Researcher: The target is a putative restriction endonuclease domain-containing protein from Micromonosporaceae.

Target sequence: MAPPLAAPDRPWTESDLRAFPHDDHRYEVIDGALHVSAPLDGDHQRLVDGVIADLRTAVLPGWHAISRIGLHSGASYLTPDITVLRPGTAPGATWADPADVALVVEVECPSSRRFDRYVKPGLYAEAGIESYWRIERTSNGPVAHLYNRAAAGHYELHRSVNPGQCVTAELPYAVQVAPATWTAYHTTA

Starting minibinder: MDEEIIRFFRQLIKRAPGRYIKLYYSNDTSYLARITRENGKRYLTVYRVNEDTDDDEKIDERELDD

Here is the predicted structure of the unmutated complex.
């Protein structure tokens, strides 16, 4: 019985996250549930590094492509793999205002796939974030699924970019997307 | 392995009162923890999660008031 109205145990909140240790885990709140991600494996980190390198190659003055900054969507508190920020985020901030975020990127792993595909896009769109990229791992290499917000406020798939392709995305700014370059391992023929 | 995961959940619960935790342990494995109440006592129940079917296998259930 919670005081004073004997309410049940409550949903997780952003302030709860501030009580956690500074460790290598990622802590998020999704619709009142705590989501904890173990430290990333090297293959996941390598993909994140590749995507962020592509984004930084064409980054506009004063914009930043950074990893693991937090942002909110309603009562949910998320830490995307990559966030592209317009100018305006204060130095040292641990959370970004969604109004300053032009793109979020999630790199899938099998255990997070359901949330990256079916839950998080809605939360990012609700926060007003213009673009969302979902990086799928496949046996033929990574595939980038590029989504933009439609006028109705949900994401629509603009383009899927396969490992053998190199395309120019228009959002968050003109940037080359070349998934085959994101892995440290080159295929030998 | 499972015992280290259960200990980790117990430590998280001590820091903040919440009911539901999803842990993405590795590429292939996740865990779900929930807090339940029975007869005034709180229990932490831990499941290993099958992400494709939503089926959960209970792997531990312990009282939290230790």
């Amino acid at each position: 019985m919670a005081p004073p109205l004997a309410a049940p145990d409550r949903p997780w909140t952003e302030s709860d996250l501030r009580a956690f240790p500074h460790d290598d885990h990622r802590y998020e709140v999704i619709d009142g549930a705590l989501h904890v991600s173990a430290p990333l494996d090297g293959d996941h980190q390598r993909l994140v590094d590749g995507v962020i390198a592509d984004l930084r190659t064409a980054v506009l003055p004063g914009w930043h492509a950074i990893s693991r900054i937090g942002l909110h969507s309603g009562a949910s508190y998320l830490t995307p793999d990559i966030t592209v920020l317009r100018p305006g985020t204060a130095p040292g901030a641990t959370w970004a205002d969604p109004a300053d975020v032009a793109l979020v990127v999630e790199v899938e792993c099998p255990s997070s796939r359901r949330f990256d595909r079916y839950v998080k896009p809605g939360l990012y769109a609700e926060a007003g974030i213009e673009s969302y990229w979902r990086i799928e791992r496949t046996s033929n290499g990574p595939v980038a699924h590029l989504y933009n917000r439609a006028a109705a406020g949900h994401y629509e798939l603009h383009r899927s970019v396969n490992p053998g392709q190199c395309v120019t995305a228009e959002l968050p700014y003109a940037v080359q997307v070349a998934p085959a370059t994101w892995t440290a391992y080159h295929t030998t023929a | 392995m499972d015992e280290e995961i259960i200990r980790f959940f117990r430590q998280l619960i001590k820091r903040a009162p919440g009911r539901y935790i999803k842990l993405y342990y590795s590429n292939d494995t996740s865990y779900l923890a929930r807090i339940t109440r029975e007869n005034g006592k709180r229990y932490l129940t831990v499941y290993r999660v099958n992400e494709d079917t939503d089926d959960d296998e209970k792997i531990d259930e312990r009282e939290l008031d230790d």

All structures and binding effects here are computed predictions rather than laboratory measurements.

Does Lys22Met, in the binder's first strand, make it a weaker binder?

Modeller: It is predicted to be stronger, in fact, and becomes the baseline. Lys22 lies against target His35 and makes backbone hydrogen bonds to target Leu34 and Val36. Met22 instead packs against target Trp12 and Leu34, hydrophobic partners that plausibly suit its uncharged chain. The pose also shifts: binder Phe8 reaches target Tyr27 and binder Gly18 bonds to the backbone of target Arg10, while binder Tyr20 leaves target Trp12 and Ala33. The gain may belong to this whole rearrangement.

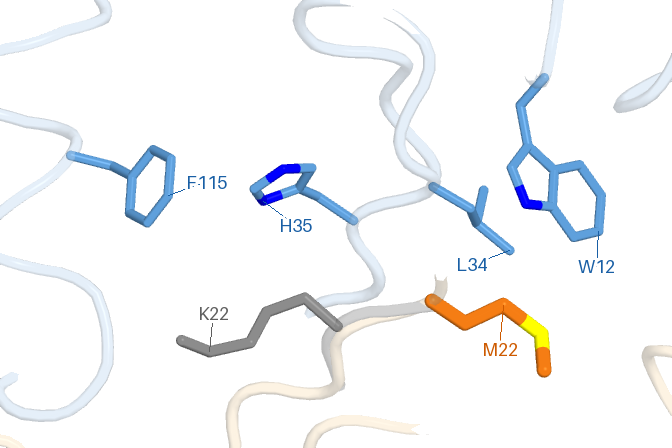
Lys22Met beside target Trp12, Leu34, His35 and Phe115, with the old side chain gray, the new one orange and target residues blue. Throughout, dashed lines are the polar contacts of just the one model drawn; the discussion ignores those that don't recur across predictions.

Researcher: Does Ile13Tyr, in the first helix, retain, exceed or fall short of the baseline's binding?

Modeller: It exceeds it in the predictions and is carried forward. Ile13 touches target Trp12, whereas Tyr13 has no lasting contact with the target. A salt bridge appears between binder Arg42 and target Asp9, so the benefit may be indirect.

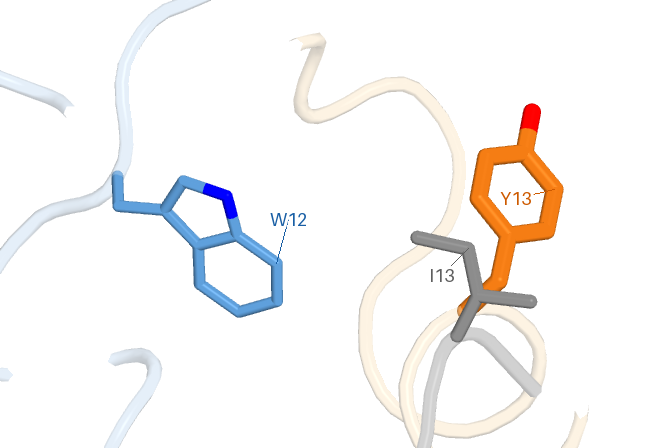
Ile13Tyr with target Trp12.

Researcher: Would Asp65Glu, in the binder's tail, strengthen its grip?

Modeller: No, the predicted grip weakens, so Asp65 stays. The swap keeps the negative charge and lengthens the side chain. Neither residue steadily touches the target, and the contacts don't explain the loss.

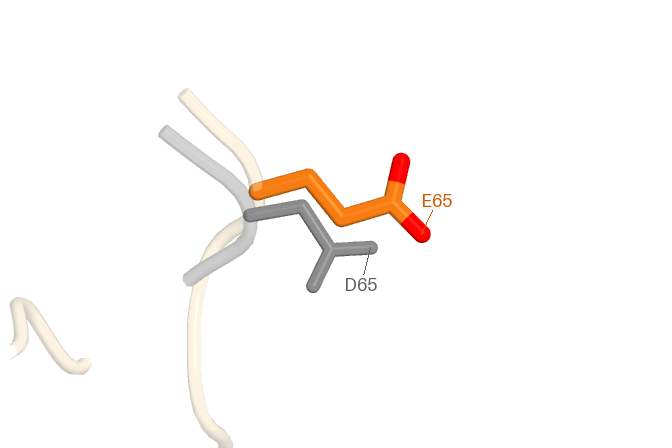
Asp65Glu, with no target residue close enough to be drawn.

Researcher: True or false: Pro17Leu, in the loop after the first helix, would boost affinity.

Modeller: False; predicted affinity falls sharply, and we keep Pro17. Neither side chain holds on to the target, but the neighbours suffer. Binder Arg15 loses its hydrogen bond to the backbone of target Ala19 and its packing against target Phe20, and binder Tyr20 leaves target Asp9. Proline's ring restricts the backbone, which probably keeps these residues in position.

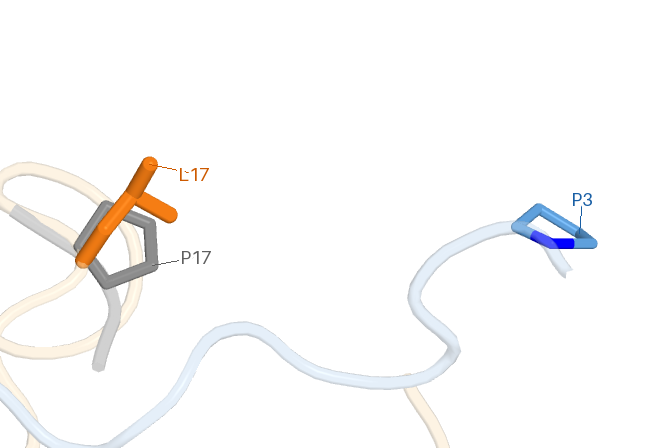
Pro17Leu with target Pro3.

Researcher: Would you expect Arg19Asp, in the same loop, to loosen the hold?

Modeller: Yes, the modelled hold loosens greatly, so the baseline stands. Arg19 lies against target Arg10 and Trp12 and forms a salt bridge with target Asp16. Asp19 keeps none of this, and the binder adopts a different pose. Although Arg19 sits near the like charge of Arg10, a short acid seems a poor answer: it offers little packing surface and could repel Asp16.

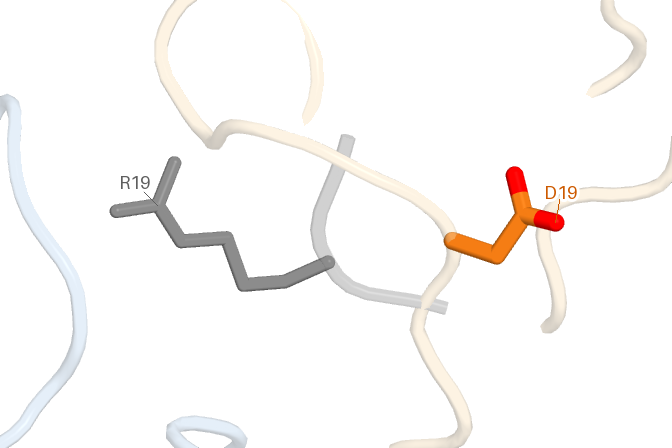
Arg19Asp, with the old binder laid onto the new pose and no target residue close enough to be drawn.

Researcher: Does Met22Ile weaken or strengthen the grip?

Modeller: It weakens the computed grip, and Met22 remains. Methionine packs against target Trp12 and Leu34, but isoleucine only grazes Leu34. Binder Phe8 also loses target Tyr27, and binder Ile35 and Arg42 lose target Asp9. Hydrophobicity alone seems insufficient here. With lysine also faring worse, the position appears to prefer a chain that is both long and uncharged.

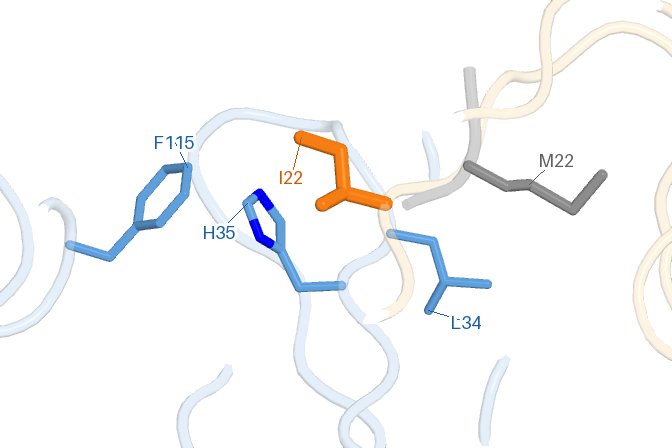
Met22Ile near target Leu34, His35 and Phe115, with the old binder laid onto the new pose.

Researcher: Does Tyr20Ser, just before the first strand, make this a weaker binder?

Modeller: No, a stronger one by prediction, and it is the new baseline. Like the tyrosine, Ser20 touches target Asp9 and makes a backbone hydrogen bond with target Arg10, so neither interaction needs the ring. Binder Ser30 loses a hydrogen bond to target Ser111, and binder Arg42 loses its salt bridge to Asp9. A small polar residue may sit more easily against this target loop, though the contacts don't account for the gain.

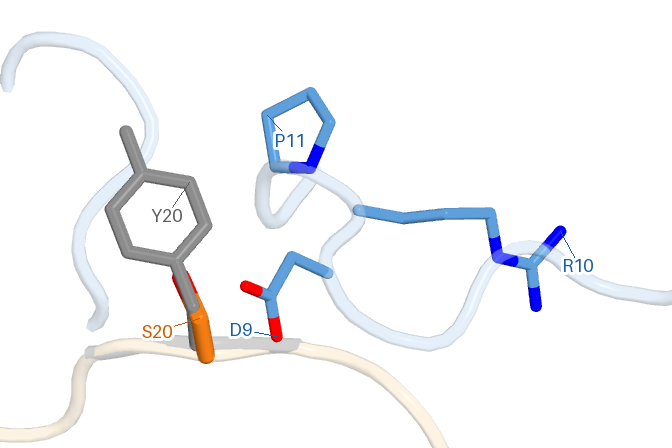
Tyr20Ser with target Asp9, Arg10 and Pro11.

Researcher: How does Gly18Lys, in the same binder loop, compare with the baseline?

Modeller: It falls far short in the predictions, so Gly18 is kept. The glycine makes a backbone hydrogen bond with target Arg10. With lysine, no reliable pose emerges, leaving its contacts unknown. The turn may need backbone angles that glycine adopts easily, or it may lack room for a long side chain.

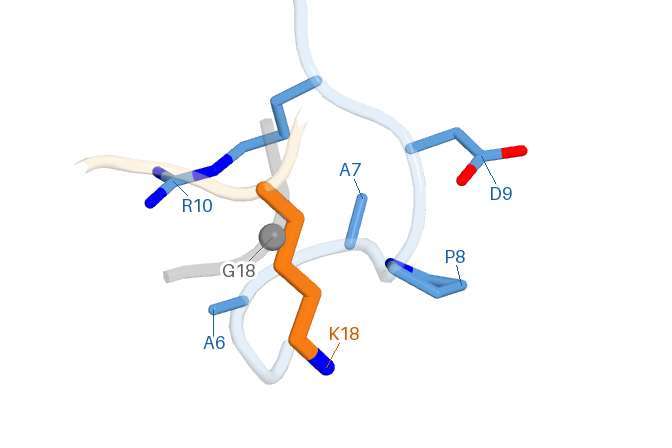
Gly18Lys laid onto the earlier design's pose, with target Ala6, Ala7, Pro8, Asp9 and Arg10.

Researcher: Would Tyr25Phe, in the first strand, strengthen the grip?

Modeller: No, it is predicted to weaken it, and Tyr25 stays. Both rings pack against target His35, Ser111, Ser112 and Phe115, and both residues pair with the backbone of target Val36 and Ala38. Phenylalanine, however, lacks the hydroxyl and loses the hydrogen bond to His35, a likely cause of the drop. Farther away, binder Phe8 loses target Tyr27 and binder Arg15 loses its bond to target Ala19.

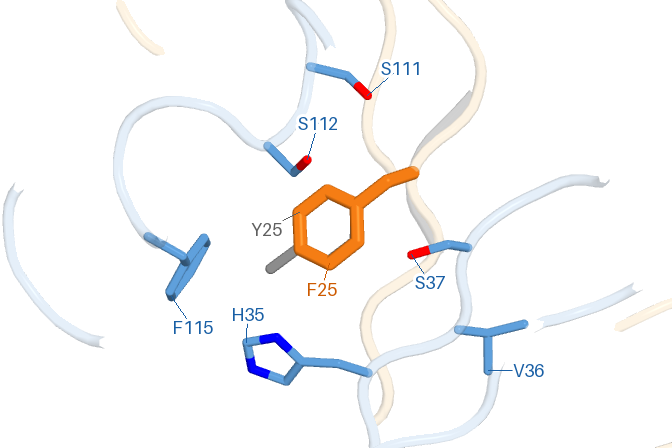
Tyr25Phe among target His35, Val36, Ser37, Ser111, Ser112 and Phe115.

Researcher: True or false: Ile35Met, in the binder's second strand, would raise affinity.

Modeller: False; computed affinity drops a long way, so we retain Ile35. It rests against target Asp9, which methionine hardly reaches, and binder Arg15 also comes away from target Phe20. Isoleucine branches close to the backbone and favors strands, so it may brace this part of the binder better than a flexible chain does.

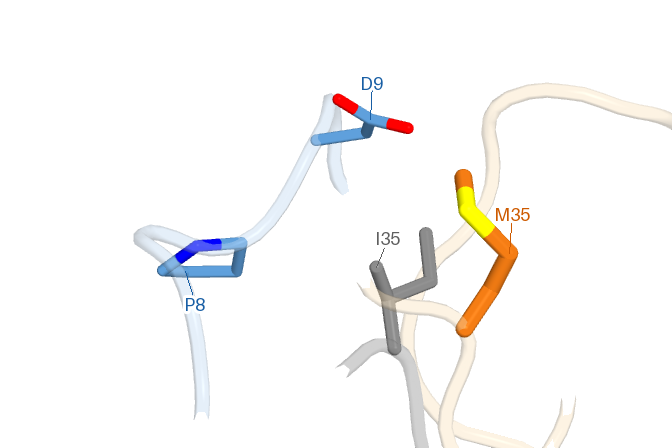
Ile35Met with target Pro8 and Asp9.

Researcher: Would you expect Phe8Tyr, in the first helix, to loosen the hold?

Modeller: Yes, the predicted hold is much looser, and Phe8 stays. Its ring nestles against target His25, Tyr27 and Val36. The tyrosine variant has no dependable pose, so any explanation is tentative, but the added hydroxyl may be crowded or buried without a partner.

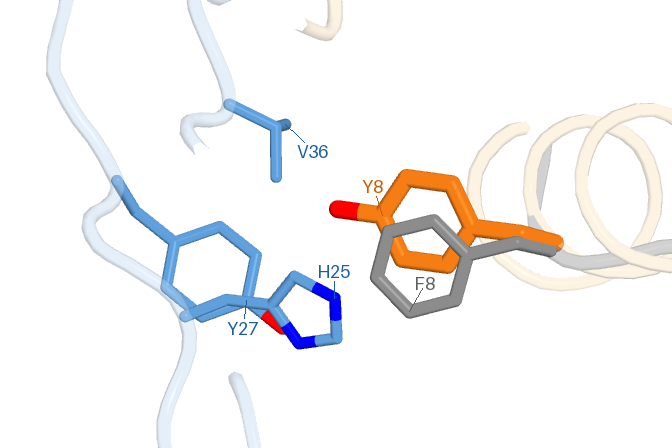
Phe8Tyr laid onto the earlier design's pose, with target His25, Tyr27 and Val36.

Researcher: Does Tyr24Val, in the first strand, weaken or strengthen the grip?

Modeller: It greatly weakens the modelled grip, so the baseline is unchanged. Tyr24 hydrogen-bonds to target His25 and packs against it and target Val36 and Ala38. Valine reaches only Val36. The pose shifts, and binder Phe8, Arg15 and Ser20 lose contacts with target Tyr27, Ala19 and Asp9 respectively. Valine suits a strand but is probably too small to span this surface.

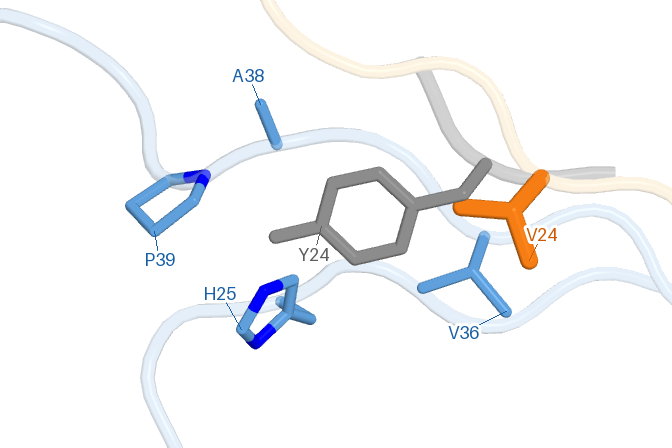
Tyr24Val with target His25, Val36, Ala38 and Pro39.

Researcher: Does Arg42His, in the third strand, make this a weaker binder?

Modeller: No, predicted binding is about equivalent, and the swap is not adopted. Arg42 has no persistent target contact in this baseline, and His42 merely brushes target Pro8. Binder Ile35 gains packing against Pro8, while binder Arg37 loses its salt bridge to target Asp9. These changes may cancel, or both may matter little.

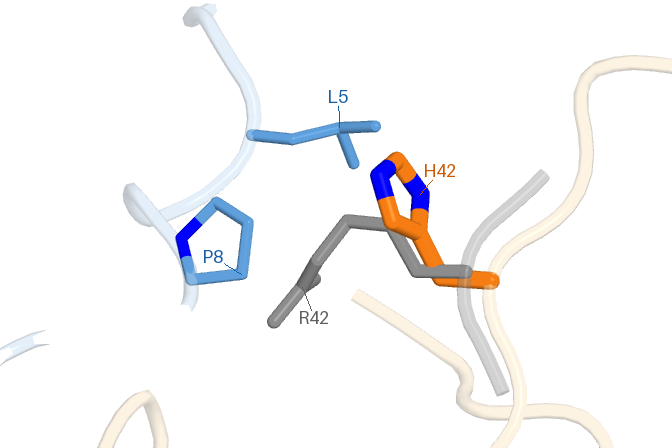
Arg42His with target Leu5 and Pro8.

Researcher: Does Asn27His, in the loop after the first strand, retain, exceed or fall short of the baseline's binding?

Modeller: It is predicted to fall short, so Asn27 remains. Both residues bond to target Ser111 through their backbone. Histidine adds packing against target Asp41, and binder Leu12 gains target Leu34, while binder Ser20 loses target Asp9. The added contacts bring no net benefit; perhaps the more compact asparagine suits the loop's shape.

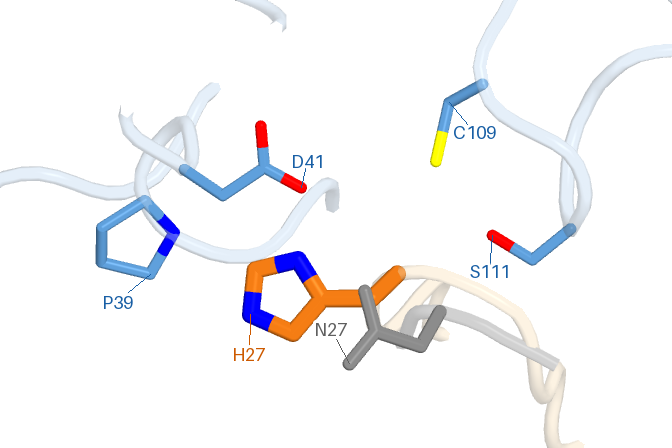
Asn27His with target Pro39, Asp41, Cys109 and Ser111.

Researcher: Would Ile35Ser, in the second strand, strengthen the grip?

Modeller: No, the computed grip is far weaker, and Ile35 is kept. Serine replaces the packing against target Asp9 with a hydrogen bond, and binder Arg37 loses its salt bridge to that residue. Since methionine also fares badly, the branched hydrophobic shape of isoleucine seems more valuable here than a polar partner for Asp9.

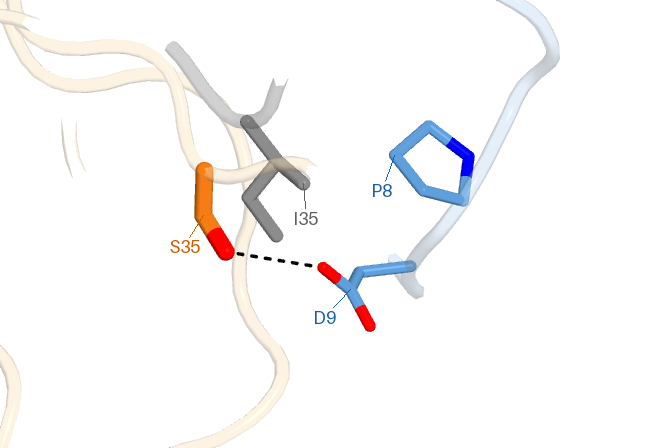
Ile35Ser with target Pro8 and Asp9.

Researcher: True or false: Arg19Met, in the loop after the first helix, would boost affinity.

Modeller: False; predicted affinity falls steeply, and Arg19 stays. Methionine packs against target Arg10, Trp12 and Asp16 and removes the like-charge pairing with Arg10, but it cannot form the salt bridge to Asp16. Binder Arg15 also loses its bond to target Ala19. Together with the aspartate variant, this suggests that the position needs positive charge as well as reach.

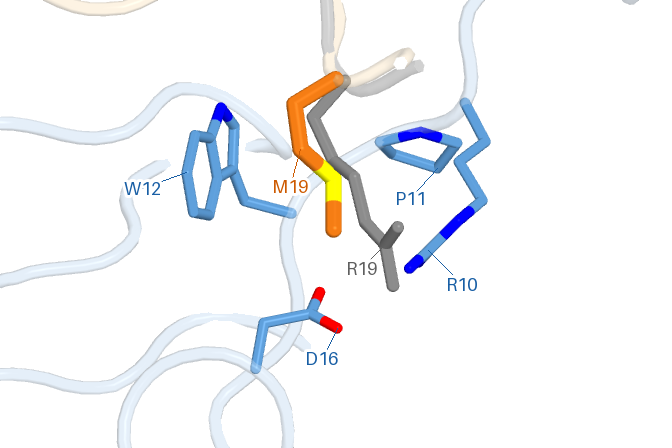
Arg19Met with target Arg10, Pro11, Trp12 and Asp16.

Researcher: Which design is best overall?

Modeller: The one carrying Lys22Met, Ile13Tyr and Tyr20Ser. It is predicted to bind far better than the starting design, and its interface is modelled with confidence.

Final sequence: MDEEIIRFFRQLYKRAPGRSIMLYYSNDTSYLARITRENGKRYLTVYRVNEDTDDDEKIDERELDD

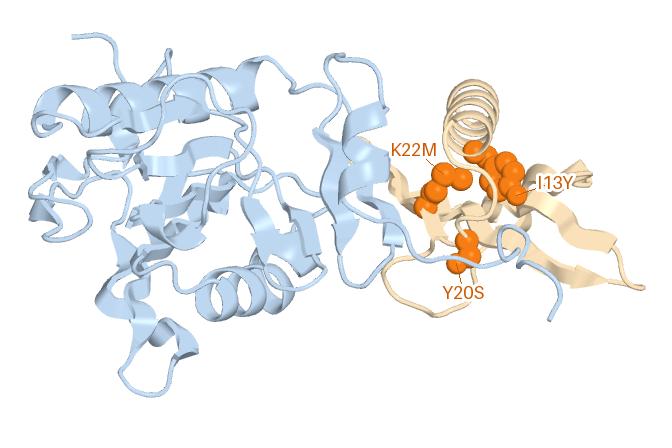
The whole final complex, with the target pale blue, the binder pale orange and the side chains that differ from the start as orange spheres.

Researcher: What does this target want from a binder?

Modeller: The predictions favor a binder strand, residues 21 to 25, paired with the target backbone from Leu34 to Ala38. It needs a long, uncharged Met22 against target Trp12 and Leu34, and tyrosines at 24 and 25 that both pack and hydrogen-bond, to target His25 and His35 respectively. From the helix, Phe8 supplies a plain aromatic ring for target His25, Tyr27 and Val36.

In the connecting loop, they favor Pro17 and Gly18, probably for shape, a positive Arg19 facing target Asp16, and a small Ser20. Branched Ile35 is preferred beside target Asp9, and Asn27 beside target Ser111. Tyr13 and Asp65 are favored too, although neither steadily touches the target.

They argue against adding a hydroxyl at binder position 8 or removing one at 25, shortening the side chain at 22 or 24, disturbing the proline-glycine pair, giving up the charge at 19, or trading hydrophobic packing at 35 for a hydrogen bond.